Q: What is the target, and where does the binder sit?

A: It is a helix-turn-helix transcriptional regulator from Actinomycetes, possibly a single domain of it. A 64-residue minibinder sits against a patch of its helices and loops. All structures and outcomes here, including effects on binding, are computational predictions, not measured results.

Q: The target sequence is: MTDESARQFGAYLKDLRAQRKQSVRGLAASAGIDSGTVSRLEQGAIHAPSPDTLKQLSTALNVPLADLFAVVGYVTPQDLPSITPYIHAKYGHLPTQARIEIADYCNQVDSHYKTHLQEGGANEGYES

The starting binder is: DEEFELIVRMEDLQADFIANGYSEDHPIFKMMESSMDRLERGEISFEEFEKEEEEIKEKYKKLQ

What does Glu11Ser/Glu33Gln do to this binder?

A: Glu11, in the first helix, lies against target Ser23, Val24 and Arg25, hydrogen-bonding to the backbone of the latter two. Glu33, in the second, forms a salt bridge with Arg25. The variant ranks far worse, with no reliable pose. Losing both carboxylates probably removes important anchors.

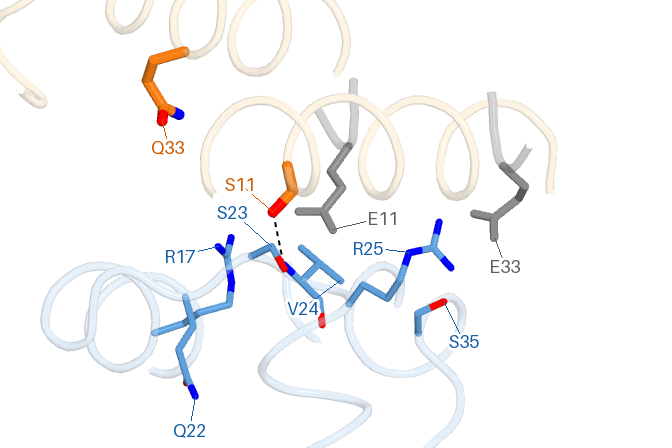
Glu11Ser/Glu33Gln near target Ser23, Val24 and Arg25, with old side chains gray, new ones orange and target residues blue. Here and below, any dashes link polar atoms that lie close in one sampled model; a bond that most other predictions lack is treated as absent in the text.

Q: And Glu33Lys/Met36Leu?

A: Both original residues meet target Arg25, Glu33 by charge and Met36 by packing. The modelled interface deteriorates. Leu36 keeps the packing, but Lys33 brings a positive charge near the arginine, probably repelling it.

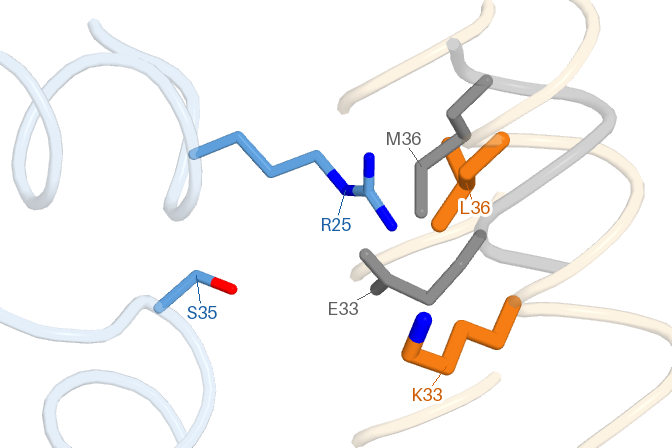
Glu33Lys/Met36Leu beside target Arg25 and Ser35.

Q: What about Ala15Gly/Tyr22Phe?

A: Ala15, in the first helix, grazes target Ser39 and Gln43; Tyr22, in the loop, has no lasting contact. The predicted effect is positive, making this the current lead. Neither position gains contacts, but binder Ile18 now rests on target Arg40 and Gln43, and binder Glu24 on target Gly36. The binder may settle differently, though neither change can be credited alone.

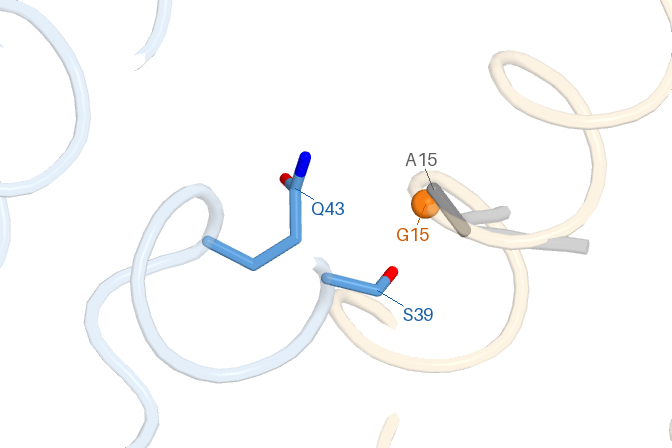
Ala15Gly near target Ser39 and Gln43.

Q: How does Asp12Arg/Asp37Glu compare with that lead?

A: Asp12, in the first helix, forms a salt bridge with target Lys14, and Asp37, in the second, with target Arg25. This step ranks worse. Arg12 finds no stable partner and Glu37 only brushes Arg25. The lost bridges likely outweigh new contacts from binder Glu24 to target Arg40 and binder Glu33 to target Ser35.

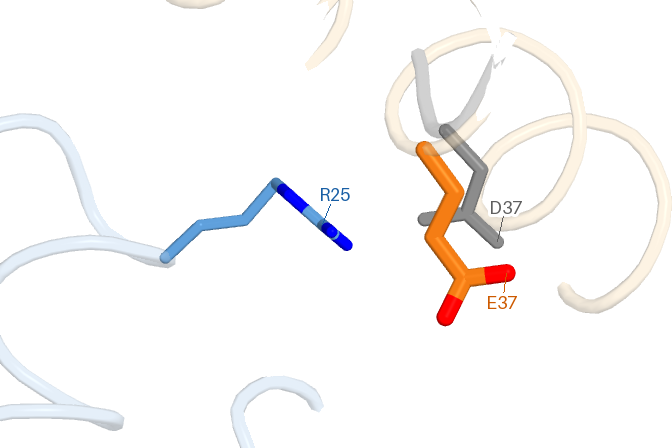
Asp37Glu beside target Arg25.

Q: What happens with Ile7Leu/Glu33Ala?

A: Ile7, in the first helix, skims target Ser23 and Arg25; Glu33 holds Arg25 through a salt bridge and a backbone hydrogen bond. The modelled interface deteriorates sharply. Leu7 loses contact, and Ala33 keeps only the hydrogen bond, suggesting that the charge matters.

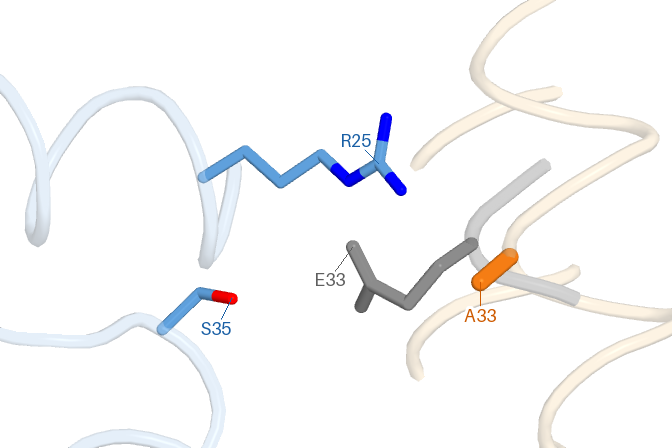
Glu33Ala near target Arg25 and Ser35.

Q: And Met36Asp/Asp37Phe?

A: Met36 packs against target Arg25 while Asp37 pairs with its charge. The predicted effect is strongly negative, and no dependable pose emerges. Shifting the acid by one position turns it about 100 degrees around the helix, which may spoil both interactions.

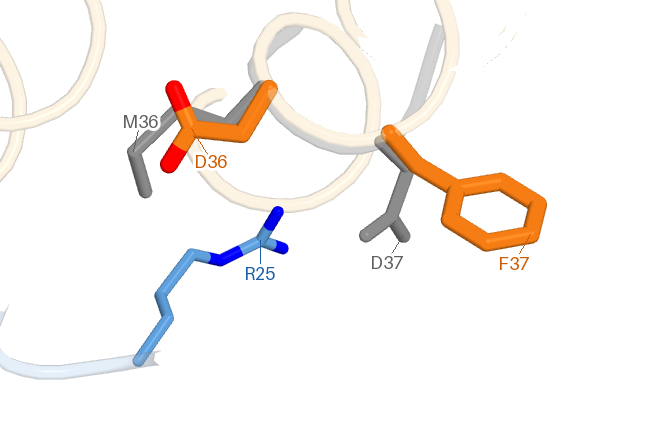
Met36Asp/Asp37Phe laid onto the earlier design's pose, beside target Arg25.

Q: What does Val8Phe/Glu40Lys do?

A: Val8, in the first helix, rests on target Ser23; Glu40, in the second, bridges to target Arg25. The pair ranks far worse, leaving the binder's placement uncertain. Added bulk and reversed charge are both plausible causes.

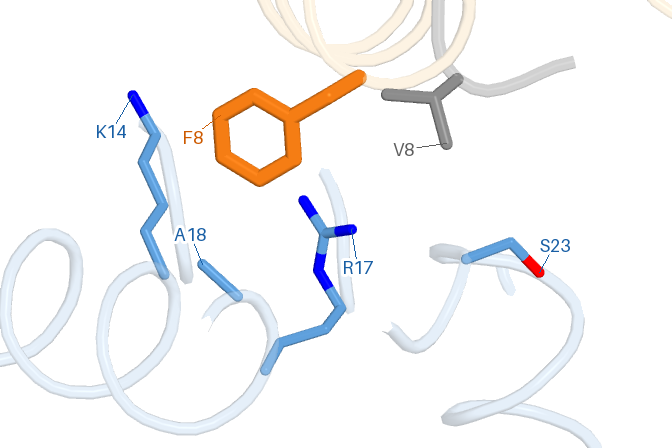
Val8Phe with target Lys14, Arg17, Ala18 and Ser23.

Q: And Val8Phe/Glu24Met?

A: Val8 touches target Ser23, and the loop's Glu24 lies on target Gly36, near the similarly charged Asp34. The modelled interface deteriorates greatly. Met24 packs against Gly36 and target Arg40, but Phe8 leaves Ser23 and merely grazes target Arg17 and Gln22. The ring may be too large here.

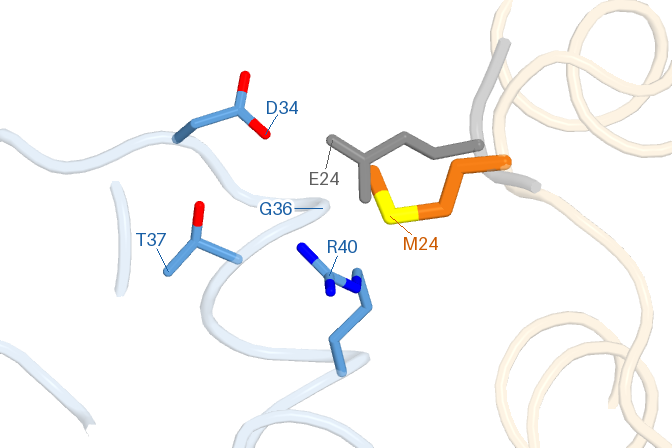
Glu24Met with target Asp34, Gly36, Thr37 and Arg40.

Q: How does Ile7Leu/Glu40Asn fare?

A: Ile7 lightly touches target Ser23 and Arg25, and Glu40 pairs with that arginine. The predicted effect is heavily negative, with no trustworthy pose. Neutral asparagine cannot form the salt bridge, though Leu7 may share the blame.

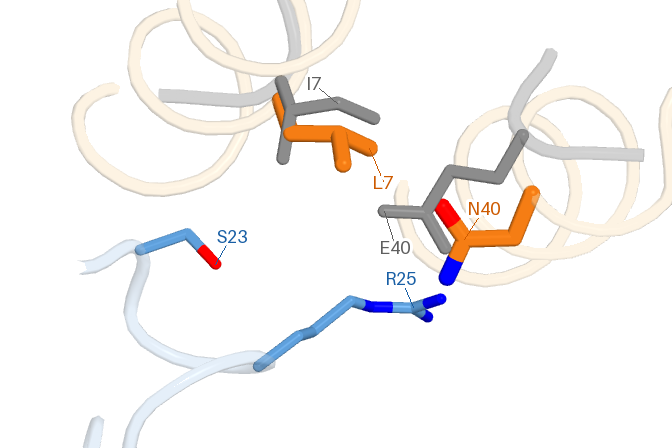
Ile7Leu/Glu40Asn near target Ser23 and Arg25.

Q: What about Ile7Pro/Glu40Asp?

A: This alters the same light contact and salt bridge. It ranks far worse, again without a settled pose. Aspartate keeps the charge but may fall short of target Arg25, while proline may disrupt the first helix.

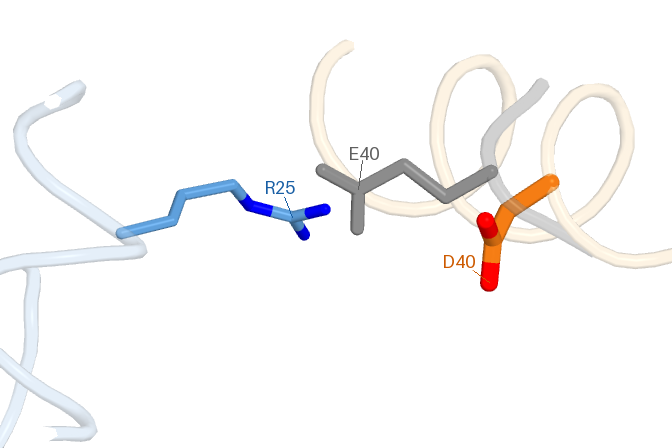
Glu40Asp laid onto the earlier design's pose, beside target Arg25.

Q: And Ile18Val/Glu24Gln?

A: Ile18, in the first helix, covers target Arg40 and Gln43; Glu24 sits on target Gly36, near Asp34. The modelled interface deteriorates markedly. Gln24 hydrogen-bonds to Asp34 but leaves Gly36, Val18 loses Gln43, and binder Glu33 loses its backbone bond to target Arg25. These losses apparently outweigh relieving the repulsion.

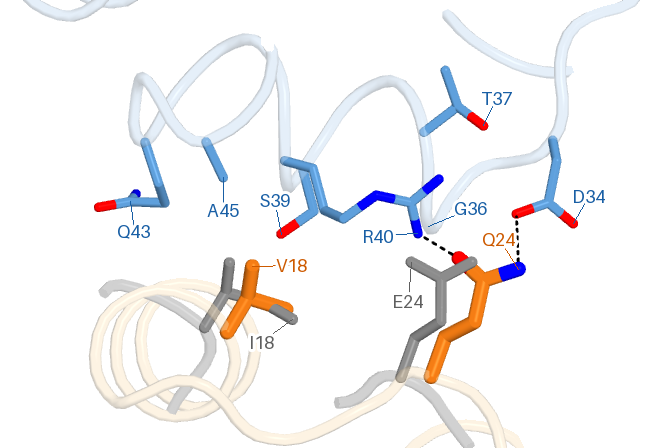
Ile18Val/Glu24Gln with target Asp34, Gly36, Arg40 and Gln43.

Q: What comes of Ser23Gly/Glu24Asp?

A: The binder's loop residue Ser23 has no regular partner, while Glu24 touches target Gly36, near Asp34. This step ranks better and becomes the current lead. Gly23 stays out of contact; Asp24 remains near Asp34 but packs against both Gly36 and target Arg40. Binder Asp12 loses its bridge to target Lys14. A shorter acid beside a flexible glycine may seat the loop better, though their contributions cannot be separated.

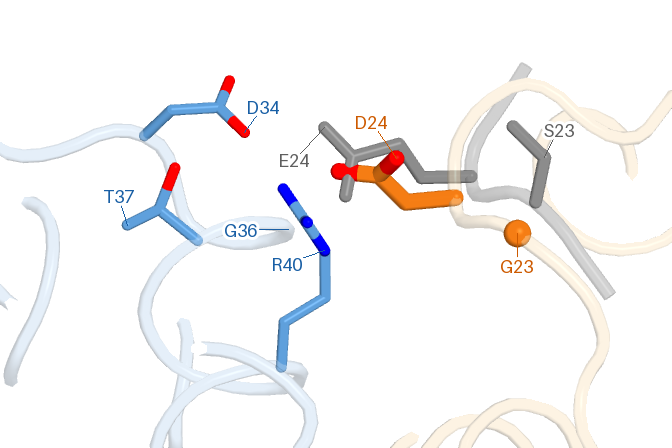
Ser23Gly/Glu24Asp near target Asp34, Gly36, Thr37 and Arg40.

Q: How does Phe4Leu/Glu40Leu compare with that lead?

A: Phe4, in the first helix, spans target Lys21, Gln22 and Ser23; Glu40 both packs and pairs with target Arg25. The predicted effect is strongly negative. Leu4 reaches only Ser23, Leu40 keeps only the packing, and binder Asp24 leaves target Arg40. The returning bridge from binder Asp12 to target Lys14 seems insufficient compensation.

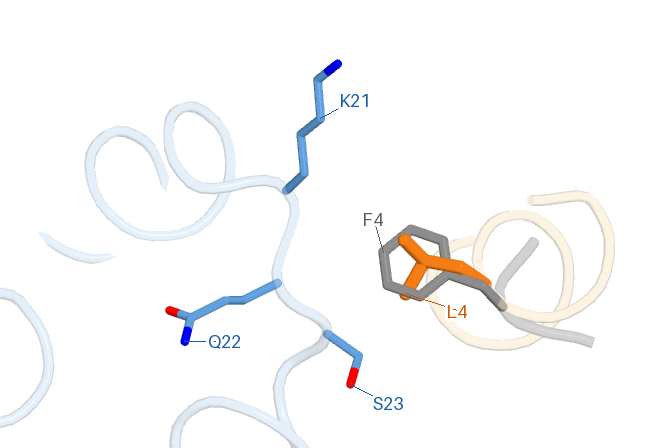
Phe4Leu against target Lys21, Gln22 and Ser23.

Q: And Phe4Leu/Asp24Ala?

A: Phe4 covers that same target loop, and Asp24 lies on target Gly36 and Arg40. The variant ranks worse. Leu4 misses target Gln22, Ala24 loses contact, and binder Glu40 stops packing against target Arg25, although binder Asp12 regains its bridge. Both smaller side chains probably cover too little.

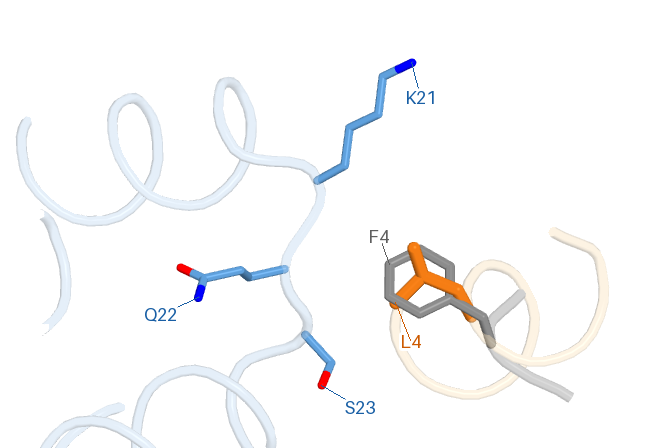
Phe4Leu beside target Lys21, Gln22 and Ser23.

Q: What does Ile18Leu/Glu33Lys do?

A: Ile18 rests on target Arg40 and Gln43, and Glu33 bridges to target Arg25. The modelled interface deteriorates severely. Leu18 trades Gln43 for target Ser39, binder Asp24 loses its packing, and Lys33 faces the positive Arg25. Repulsion likely contributes, despite a new backbone hydrogen bond between binder Met36 and that arginine.

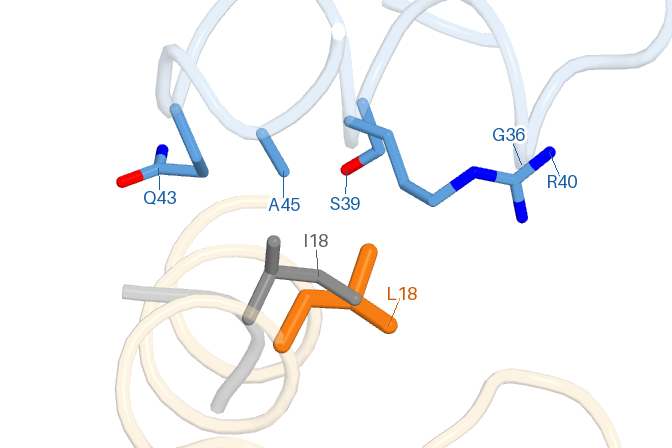
Ile18Leu with target Ser39, Arg40 and Gln43.

Q: And Glu11Ala/Asp37Glu?

A: Glu11 lies along target Ser23 to Arg25, hydrogen-bonding to the backbone, and Asp37 pairs with Arg25. This ranks far worse, with no reliable pose. Alanine cannot make those side-chain hydrogen bonds, and the longer Glu37 may again fit poorly.

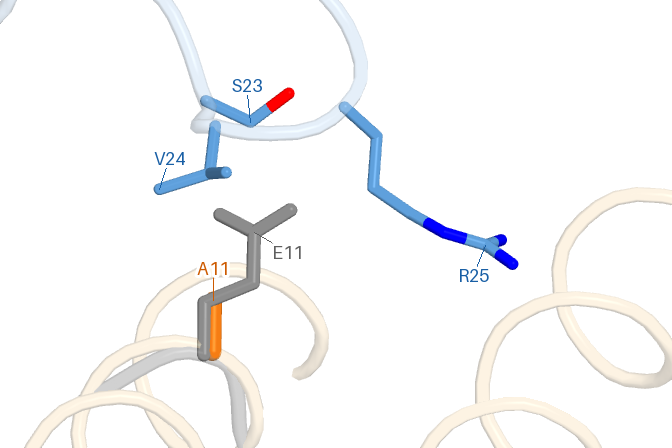
Glu11Ala laid onto the earlier design's pose, by target Ser23, Val24 and Arg25.

Q: Which design is best overall?

A: The one carrying Ala15Gly/Tyr22Phe/Ser23Gly/Glu24Asp ranks far better than the start, and its interface is predicted with confidence.

Its sequence is: DEEFELIVRMEDLQGDFIANGFGDDHPIFKMMESSMDRLERGEISFEEFEKEEEEIKEKYKKLQ

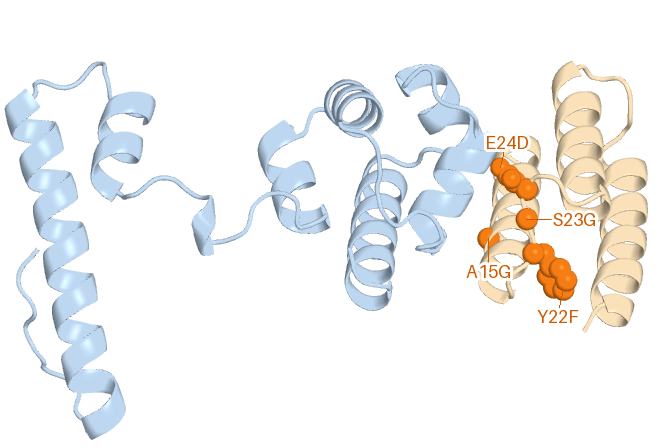
The final complex, target pale blue and binder pale orange, with side chains that differ from the start as orange spheres.

Q: What does this target want from a binder?

A: The predictions favor surrounding target Arg25 with the binder's acidic Glu33, Asp37 and Glu40, plus hydrophobic Met36, while Glu11 hydrogen-bonds to the backbone of target Val24 and Arg25. They favor aromatic Phe4 and compact Val8 on the target loop around Ser23, Ile18 across target Arg40 and Gln43, and a short acid at binder position 24 against target Gly36 and Arg40, with binder Phe29 also touching Gly36.

Since changes came in pairs, individual preferences are inferences. Still, the predictions argue against neutralizing, reversing or resizing the acids around target Arg25, enlarging binder Val8, or shrinking binder Phe4 or Ile18.